Mutating a nanobody against an SRPBCC family protein

The starting design is a nanobody that sits against loops and neighbouring helix and strand residues of an SRPBCC family protein from Actinomycetota.

Target: MRSPEAGSHRIRAPMGPISAEIEIDAPRERVFAFLADLAARPSFTDHFLTGFHLTRIESAGVGAGARFRAKGPLRSVWQDTCITSLEEPFRIVEAGRGGRGNRIPNHTVWELKEASGGLTTVRVAYWTQPRPGDRGLELFSLGSVWQARGWRQALRRLRDELESDEALPERIAVAGGNRYATGIP

Starting design: EVQLVESGGGLVQAGGSLRLSCAASGRTSSLYSMGWFRQAPGKERTFVARIKLSNGITYYADSVKGRFTISRDNAKNTVYLQMNSLKPEDTAIYYCAASGKRGNVRNYDYWGQGTQVTVSS

Computed backbone of the complex, before any changes:
């Protein structure tokens, strides 16, 4: 009684996921708010996600979207993303498309867990779903090793940002929003 | 060489409020974080709340969010825990703790003697 979906998995296997994890000495709500605002995203990702710009008016919340170039081993690949789900304060789901003709789906999931002593464990997972004909191009262009290195460094930069003794940094001129800094008591 | 002294514990009816104080003395300039843990009878000590001393950022366990507020008075090296909407499950010995190590909350270097909080139904 095997379902047809077993055959579908053989034809279309995801590439990845890559995942990375870090502990950050910041309250989970503060980490969540920072991640849920795409205007803040370049501050810790611009080493491998460049040309980052918002594609919708809202920079935060479900429906917020952005487009950027993801650096690969030989060339950069345009990708977009959109926040599709927010489960405050512990989960953010993003989905988008990239590559030539925007035909390769991509997915990003953030998970935030309370760790001992009020620290926050932040996990990011990233994967794509190329068709069989696009798998070689995806491997050539992005490579899972390059993306894993990029996200590991992003988590270290995120930690440095959120653990800073200074007030939260200026949001960024690129996104034009300083939403996280307002309303924090 | 840092000493912590708690005060403000007691008996209160459910729904009531208490304010705990923790005064730090000694070489307090090296402290990074101060906070509160609690231990109910027969249970492990658990995190309640803490404040990062350099910038005032506060942290709360999920079980106390919205009900408890941690604050500090830098002039007096004192940290406060305002406990509102108290429930019988908040009954515990509350310990003040302080750390001089950034991000190492498991190894709080200094502990107070504890103060009993009892919430009756």

Numbering runs sequentially along each chain, not by an antibody scheme. The binder's Y32, R50 and Y59 converge on target D25, while its framework residue F47 rests against target G117 and G118. All structures and binding effects here are computed rather than measured, so they may be mistaken.

What does R50N/I57T/Y59P/V105I do, when R50 forms a salt bridge with target D25, I57 touches target P27 and R30, Y59 covers the target's D25–P27 loop, and V105 meets target L119? The modelled interface deteriorates sharply. No reliable pose emerges, plausibly because a charge pair and a broad ring contact vanish together.

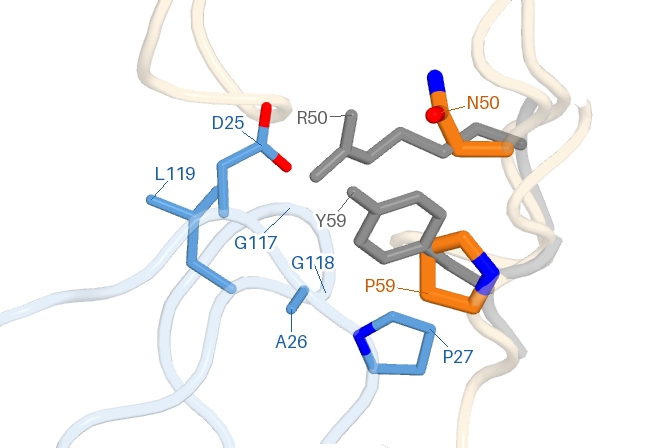
Y59P/R50N is overlaid on the earlier pose near target D25–P27, with old side chains gray, new ones orange and target residues blue. Dashes in these pictures mark polar contacts in a single prediction; a bond that most other predictions lack is treated as absent in the text.

How does Y59V fare alone, given that the tyrosine also hydrogen-bonds to the backbone and side chain of target D25? It comes out behind in the prediction. Its placement is uncertain; valine cannot make those bonds and probably covers less of the loop.

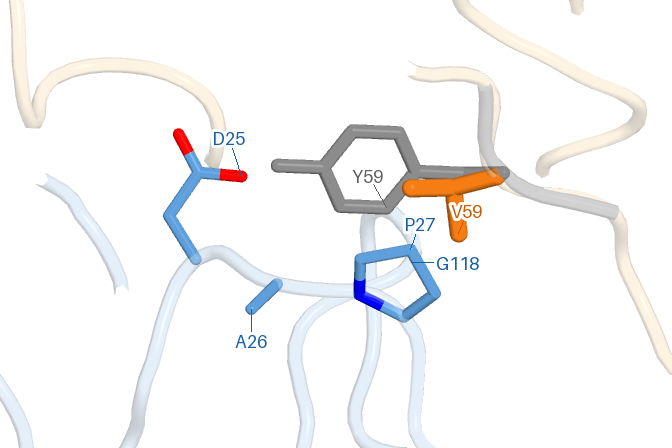
Y59V is shown beside target D25, A26 and P27.

What about R50L/T58Y/G103K/V105W, where R50 and V105 contact target D25 and L119, and T58 and G103 graze target P27 and D25? Predicted affinity is far lower, with no settled pose. Leucine cannot pair with an aspartate, and tryptophan may crowd the interface.

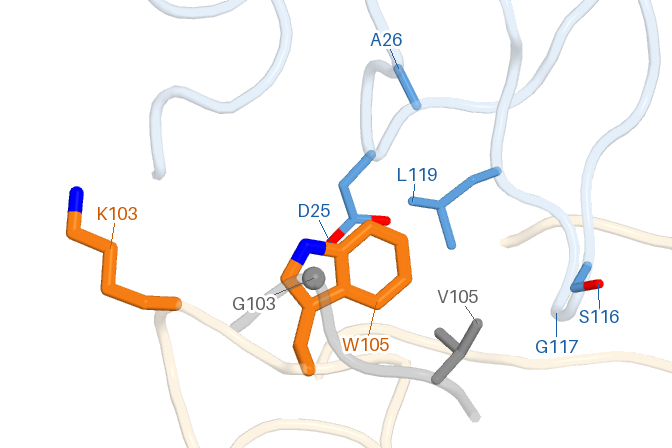
V105W/G103K is overlaid on the earlier pose near target D25 and L119.

What follows from S33D/N55D/I57D/V105L, when S33 has no steady partner, N55 brushes target S164 and D165, and I57 and V105 lean on target P27 and L119? The modelled interface deteriorates, leaving the docking unclear. Added carboxylates at 55 or 57 may suit this largely acidic site poorly.

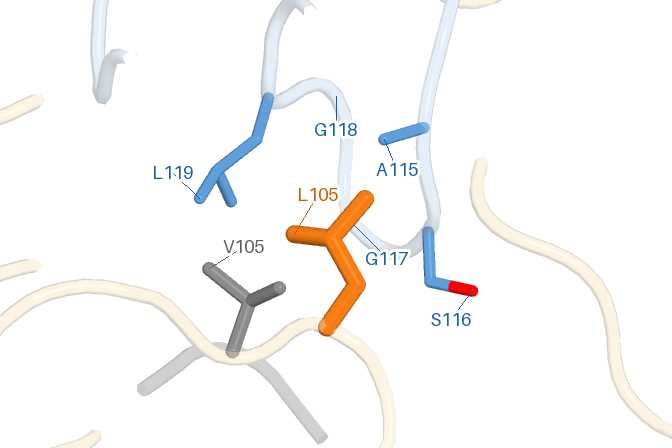
V105L is overlaid on the earlier pose near target S116–L119.

How does R50Y/K52H/R106N compare, with R50 bridging to target D25, K52 skimming target D25 and E163, and R106 lacking a steady contact? It falls far behind in the prediction and finds no dependable pose. Removing three positive charges probably weakens attraction to the target's acids.

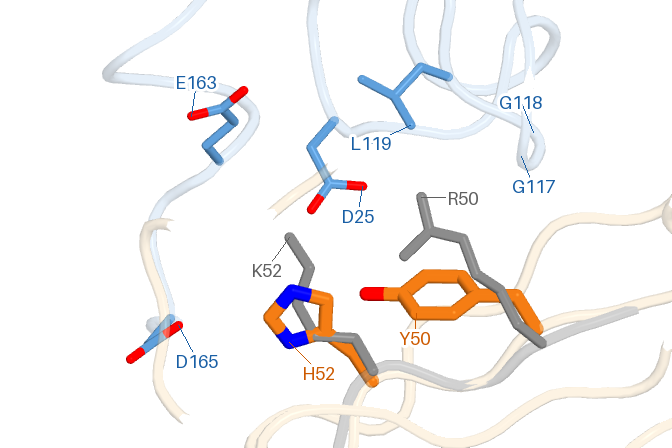
R50Y/K52H is overlaid on the earlier pose near target D25 and E163.

What happens with K52Q/S54H/Y59S, which replaces that lysine, the serine hydrogen-bonded to target D165, and the ring over target D25–P27? Predicted affinity is much lower than for the starting design, still the running best. No pose is convincing, perhaps because a small serine at 59 leaves the loop uncovered.

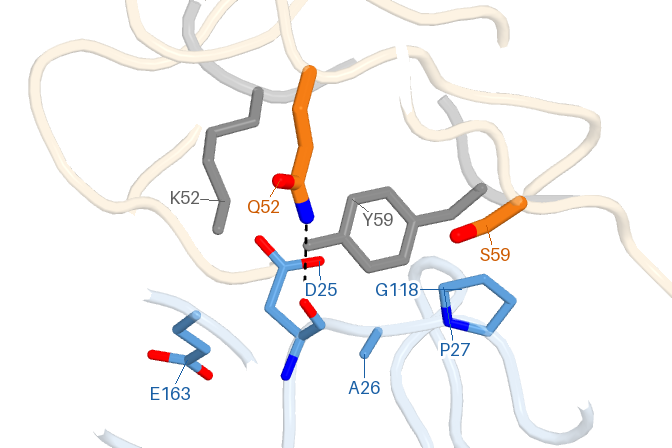
Y59S/K52Q is shown with target D25–P27 and E163.

And K52R/Y59L/G103D, which changes the same ring and two residues lightly touching target D25? The modelled interface deteriorates badly, with no clear placement. Leucine lacks the ring's flat face, and the new aspartate may repel target D25.

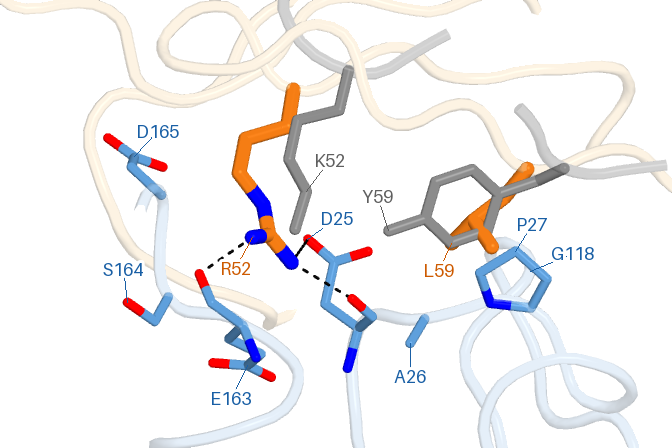
Y59L/K52R is shown with target D25–P27 and E163–D165.

What comes of S54K/Y59F/R102D/G103Y, where S54 bonds to target D165, Y59 covers the target loop, R102 pairs with target E163, and G103 grazes target D25? It comes out ahead in the prediction and becomes the running best. K54 forms a salt bridge with target D165, F59 still covers the loop, and binder V105 now reaches target D25. Neither D102 nor Y103 has a steady partner. The new charge pair may help, though no mutation is isolated, and the hydroxyl at 59 and the bridge to target E163 appear dispensable here.

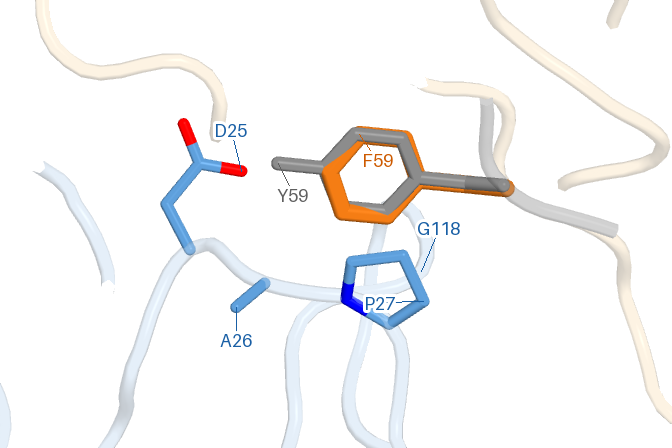
Y59F is shown against target D25, A26 and P27.

What does F59G do by removing the side chain lying across target D25–P27? Predicted affinity is far lower, and the pose becomes uncertain. As a lone mutation, it suggests that the ring itself anchors the binder, although glycine may also loosen the backbone.

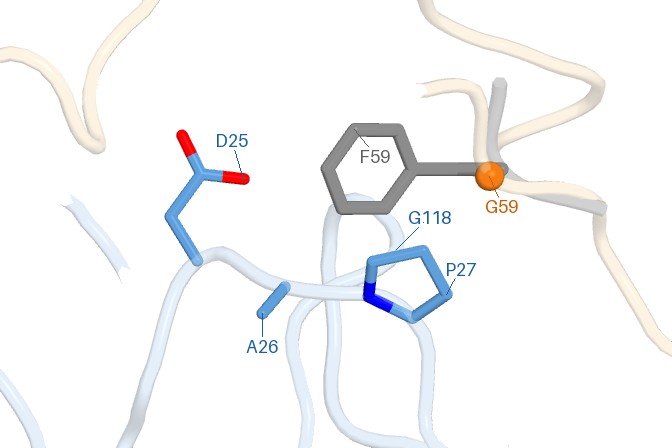
F59G is shown beside target D25–P27 and G118.

How does Y32H/F59L/V105Q fare, when Y32 hydrogen-bonds to target D25, F59 covers the target loop, and V105 touches target D25 and L119? It lands well behind in the prediction, without a reliable pose. Losing the ring and putting a polar amide beside the target's leucine could both cost packing.

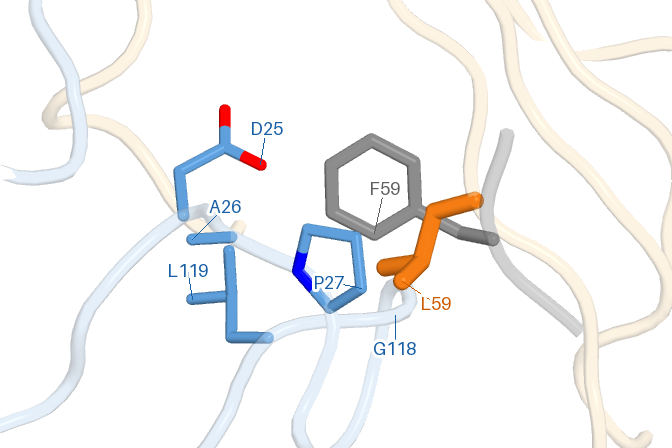
F59L is shown with target D25–P27 and L119.

What about Y32R/R50Q/F59N, which replaces a hydrogen bond donor, a salt bridge partner and a ring, all contacting target D25? The modelled interface deteriorates severely. No placement is trustworthy, suggesting that an arginine at 32 cannot make up for what is removed.

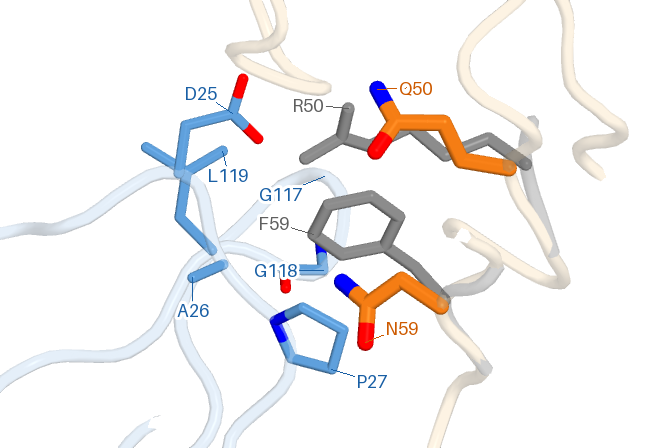
F59N/R50Q is overlaid on the earlier pose near target D25–P27 and G117.

What follows from N55L/T58Y/R106N, given that N55 now hydrogen-bonds to target D165, T58 skims target P27, and R106 now forms a salt bridge with target E23? Predicted affinity is higher, making this the running best. L55 lies against target D165 and E166, while Y58 and N106 only brush target P27 and S116, respectively. Elsewhere, binder K52 and D62 settle against target D25 and E114, and binder Y103 gains a hydrogen bond to target D25. In exchange, binder Y32 loses its bond to that aspartate, binder V105 stops pressing on it, and binder K54 loses its salt bridge. The gain may come from this overall reseating more than from any single contact.

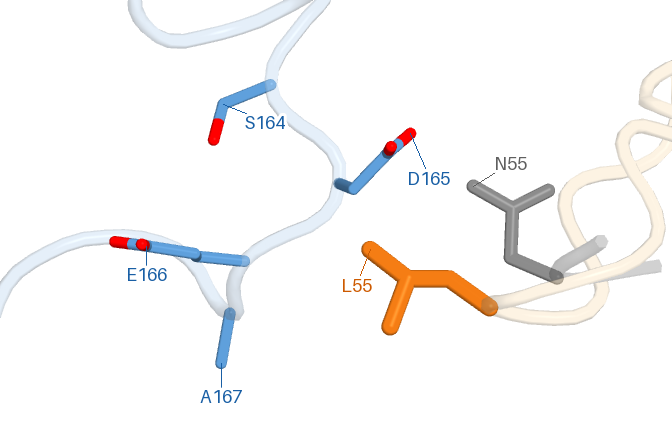
N55L is shown beside target S164–A167.

What does S33D do alone, at a serine with no steady target contact? The modelled interface improves, and the mutation joins the running best. D33 sits near the like charge of target D25, and binder Y32 comes to rest against target D165. The contacts do not readily explain the gain, which may be indirect.

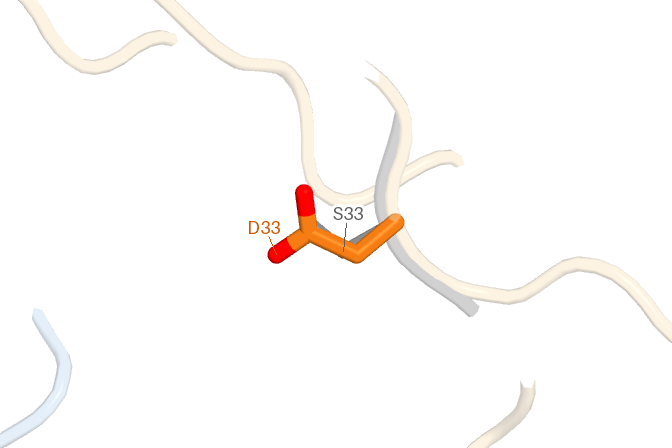
S33D is shown with no target residue close enough to be drawn.

How does F59L fare alone, swapping the ring over target D25–P27 for a branched hydrocarbon? It comes out far behind in the prediction, with no settled pose. Hydrophobicity alone seems insufficient; the loop probably needs a broad, flat partner.

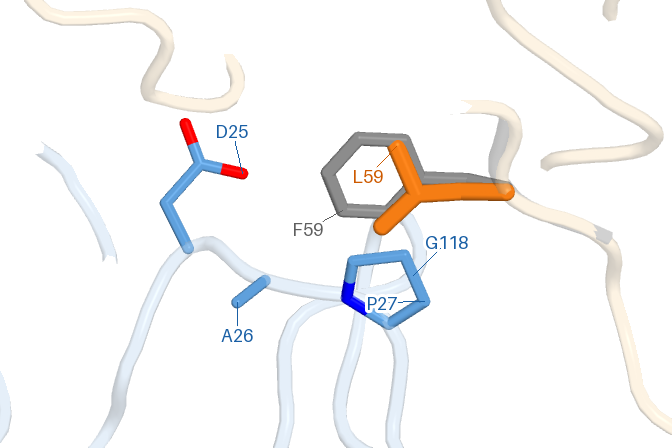
F59L is overlaid on the earlier pose near target D25–P27.

What happens with L55V/I57L/Y58Q/F59K, where L55 touches target D165, I57 meets target P27 and R30, Y58 grazes target P27, and F59 covers the target loop? Predicted affinity is much lower, and the docking is unclear. Trading the ring for a flexible, charged lysine is a likely cause, though the other mutations may contribute.

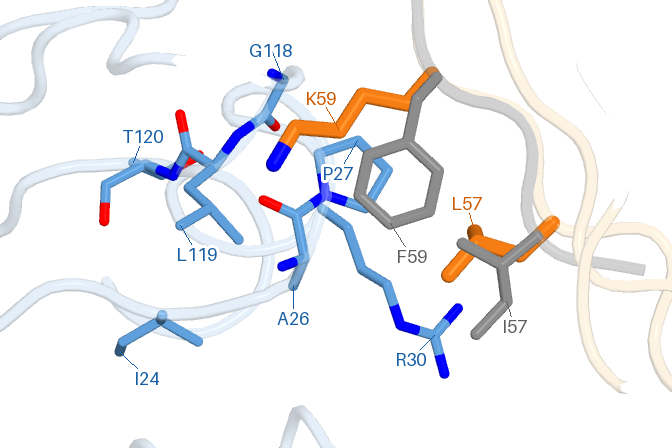
F59K/I57L is overlaid on the earlier pose near target A26, P27 and R30.

And I57V/Y103G/V105L/N106R, when I57 touches target P27 and R30, V105 meets target L119, and Y103 and N106 hydrogen-bond to target D25 and S116, respectively? The modelled interface deteriorates greatly. V57 keeps target P27 but loses target R30, G103 has no steady contact, L105 still meets target L119, and R106 only skims target D25 and E163. The lost hydrogen bonds and shorter reach at 57 probably share the cost.

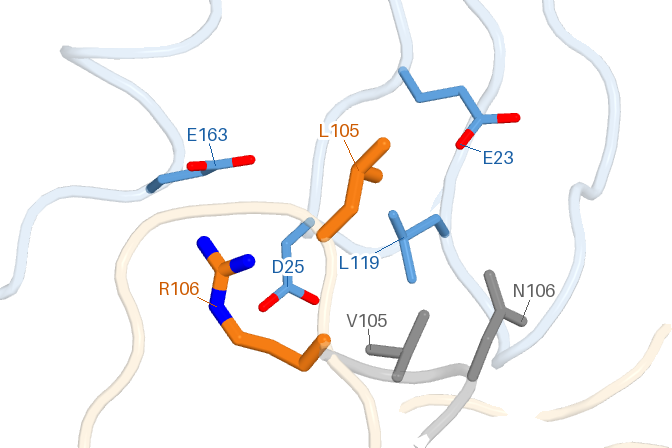
V105L/N106R is shown near target D25, L119 and E163, with the old binder overlaid on the new pose.

The best design overall carries S33D/S54K/N55L/T58Y/Y59F/R102D/G103Y/R106N. It comes out far ahead of the start in the prediction, with moderate confidence in its modelled interface.

Final design: EVQLVESGGGLVQAGGSLRLSCAASGRTSSLYDMGWFRQAPGKERTFVARIKLKLGIYFYADSVKGRFTISRDNAKNTVYLQMNSLKPEDTAIYYCAASGKDYNVNNYDYWGQGTQVTVSS

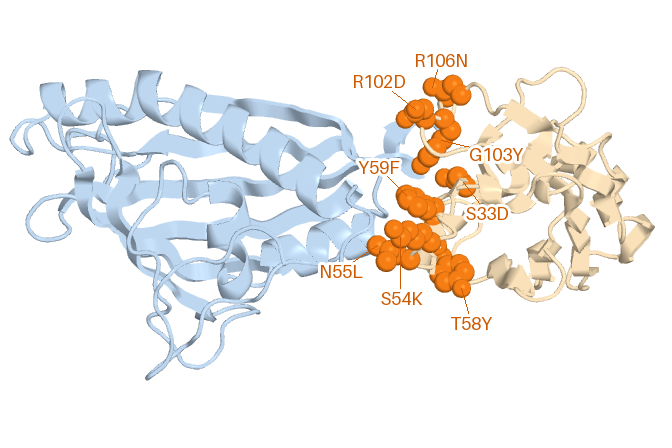
The final complex shows the target in pale blue and the binder in pale orange, with side chains that differ from the start as orange spheres.

What does this target want from a binder? The predictions most clearly favor an aromatic ring at binder position 59, lying across target D25–P27. They also favor surrounding target D25 with positive charges and hydrogen bond donors, here binder R50, K52 and Y103, though that evidence comes from combined mutations. Binder I57 and V105 supply nonpolar contacts to target P27 and L119, and binder N106 bonds to target S116. Target D165 offers another foothold, with packing from binder K54 and L55, a hydrogen bond from binder Y32 and a salt bridge from binder K101.

The predictions disfavor every nonaromatic residue tried at 59 and every variant that replaces binder R50. They do not simply reward positive charge, since the best design gains aspartates at 33 and 102 and gives up two arginines. Where a charge sits appears to matter more than the total.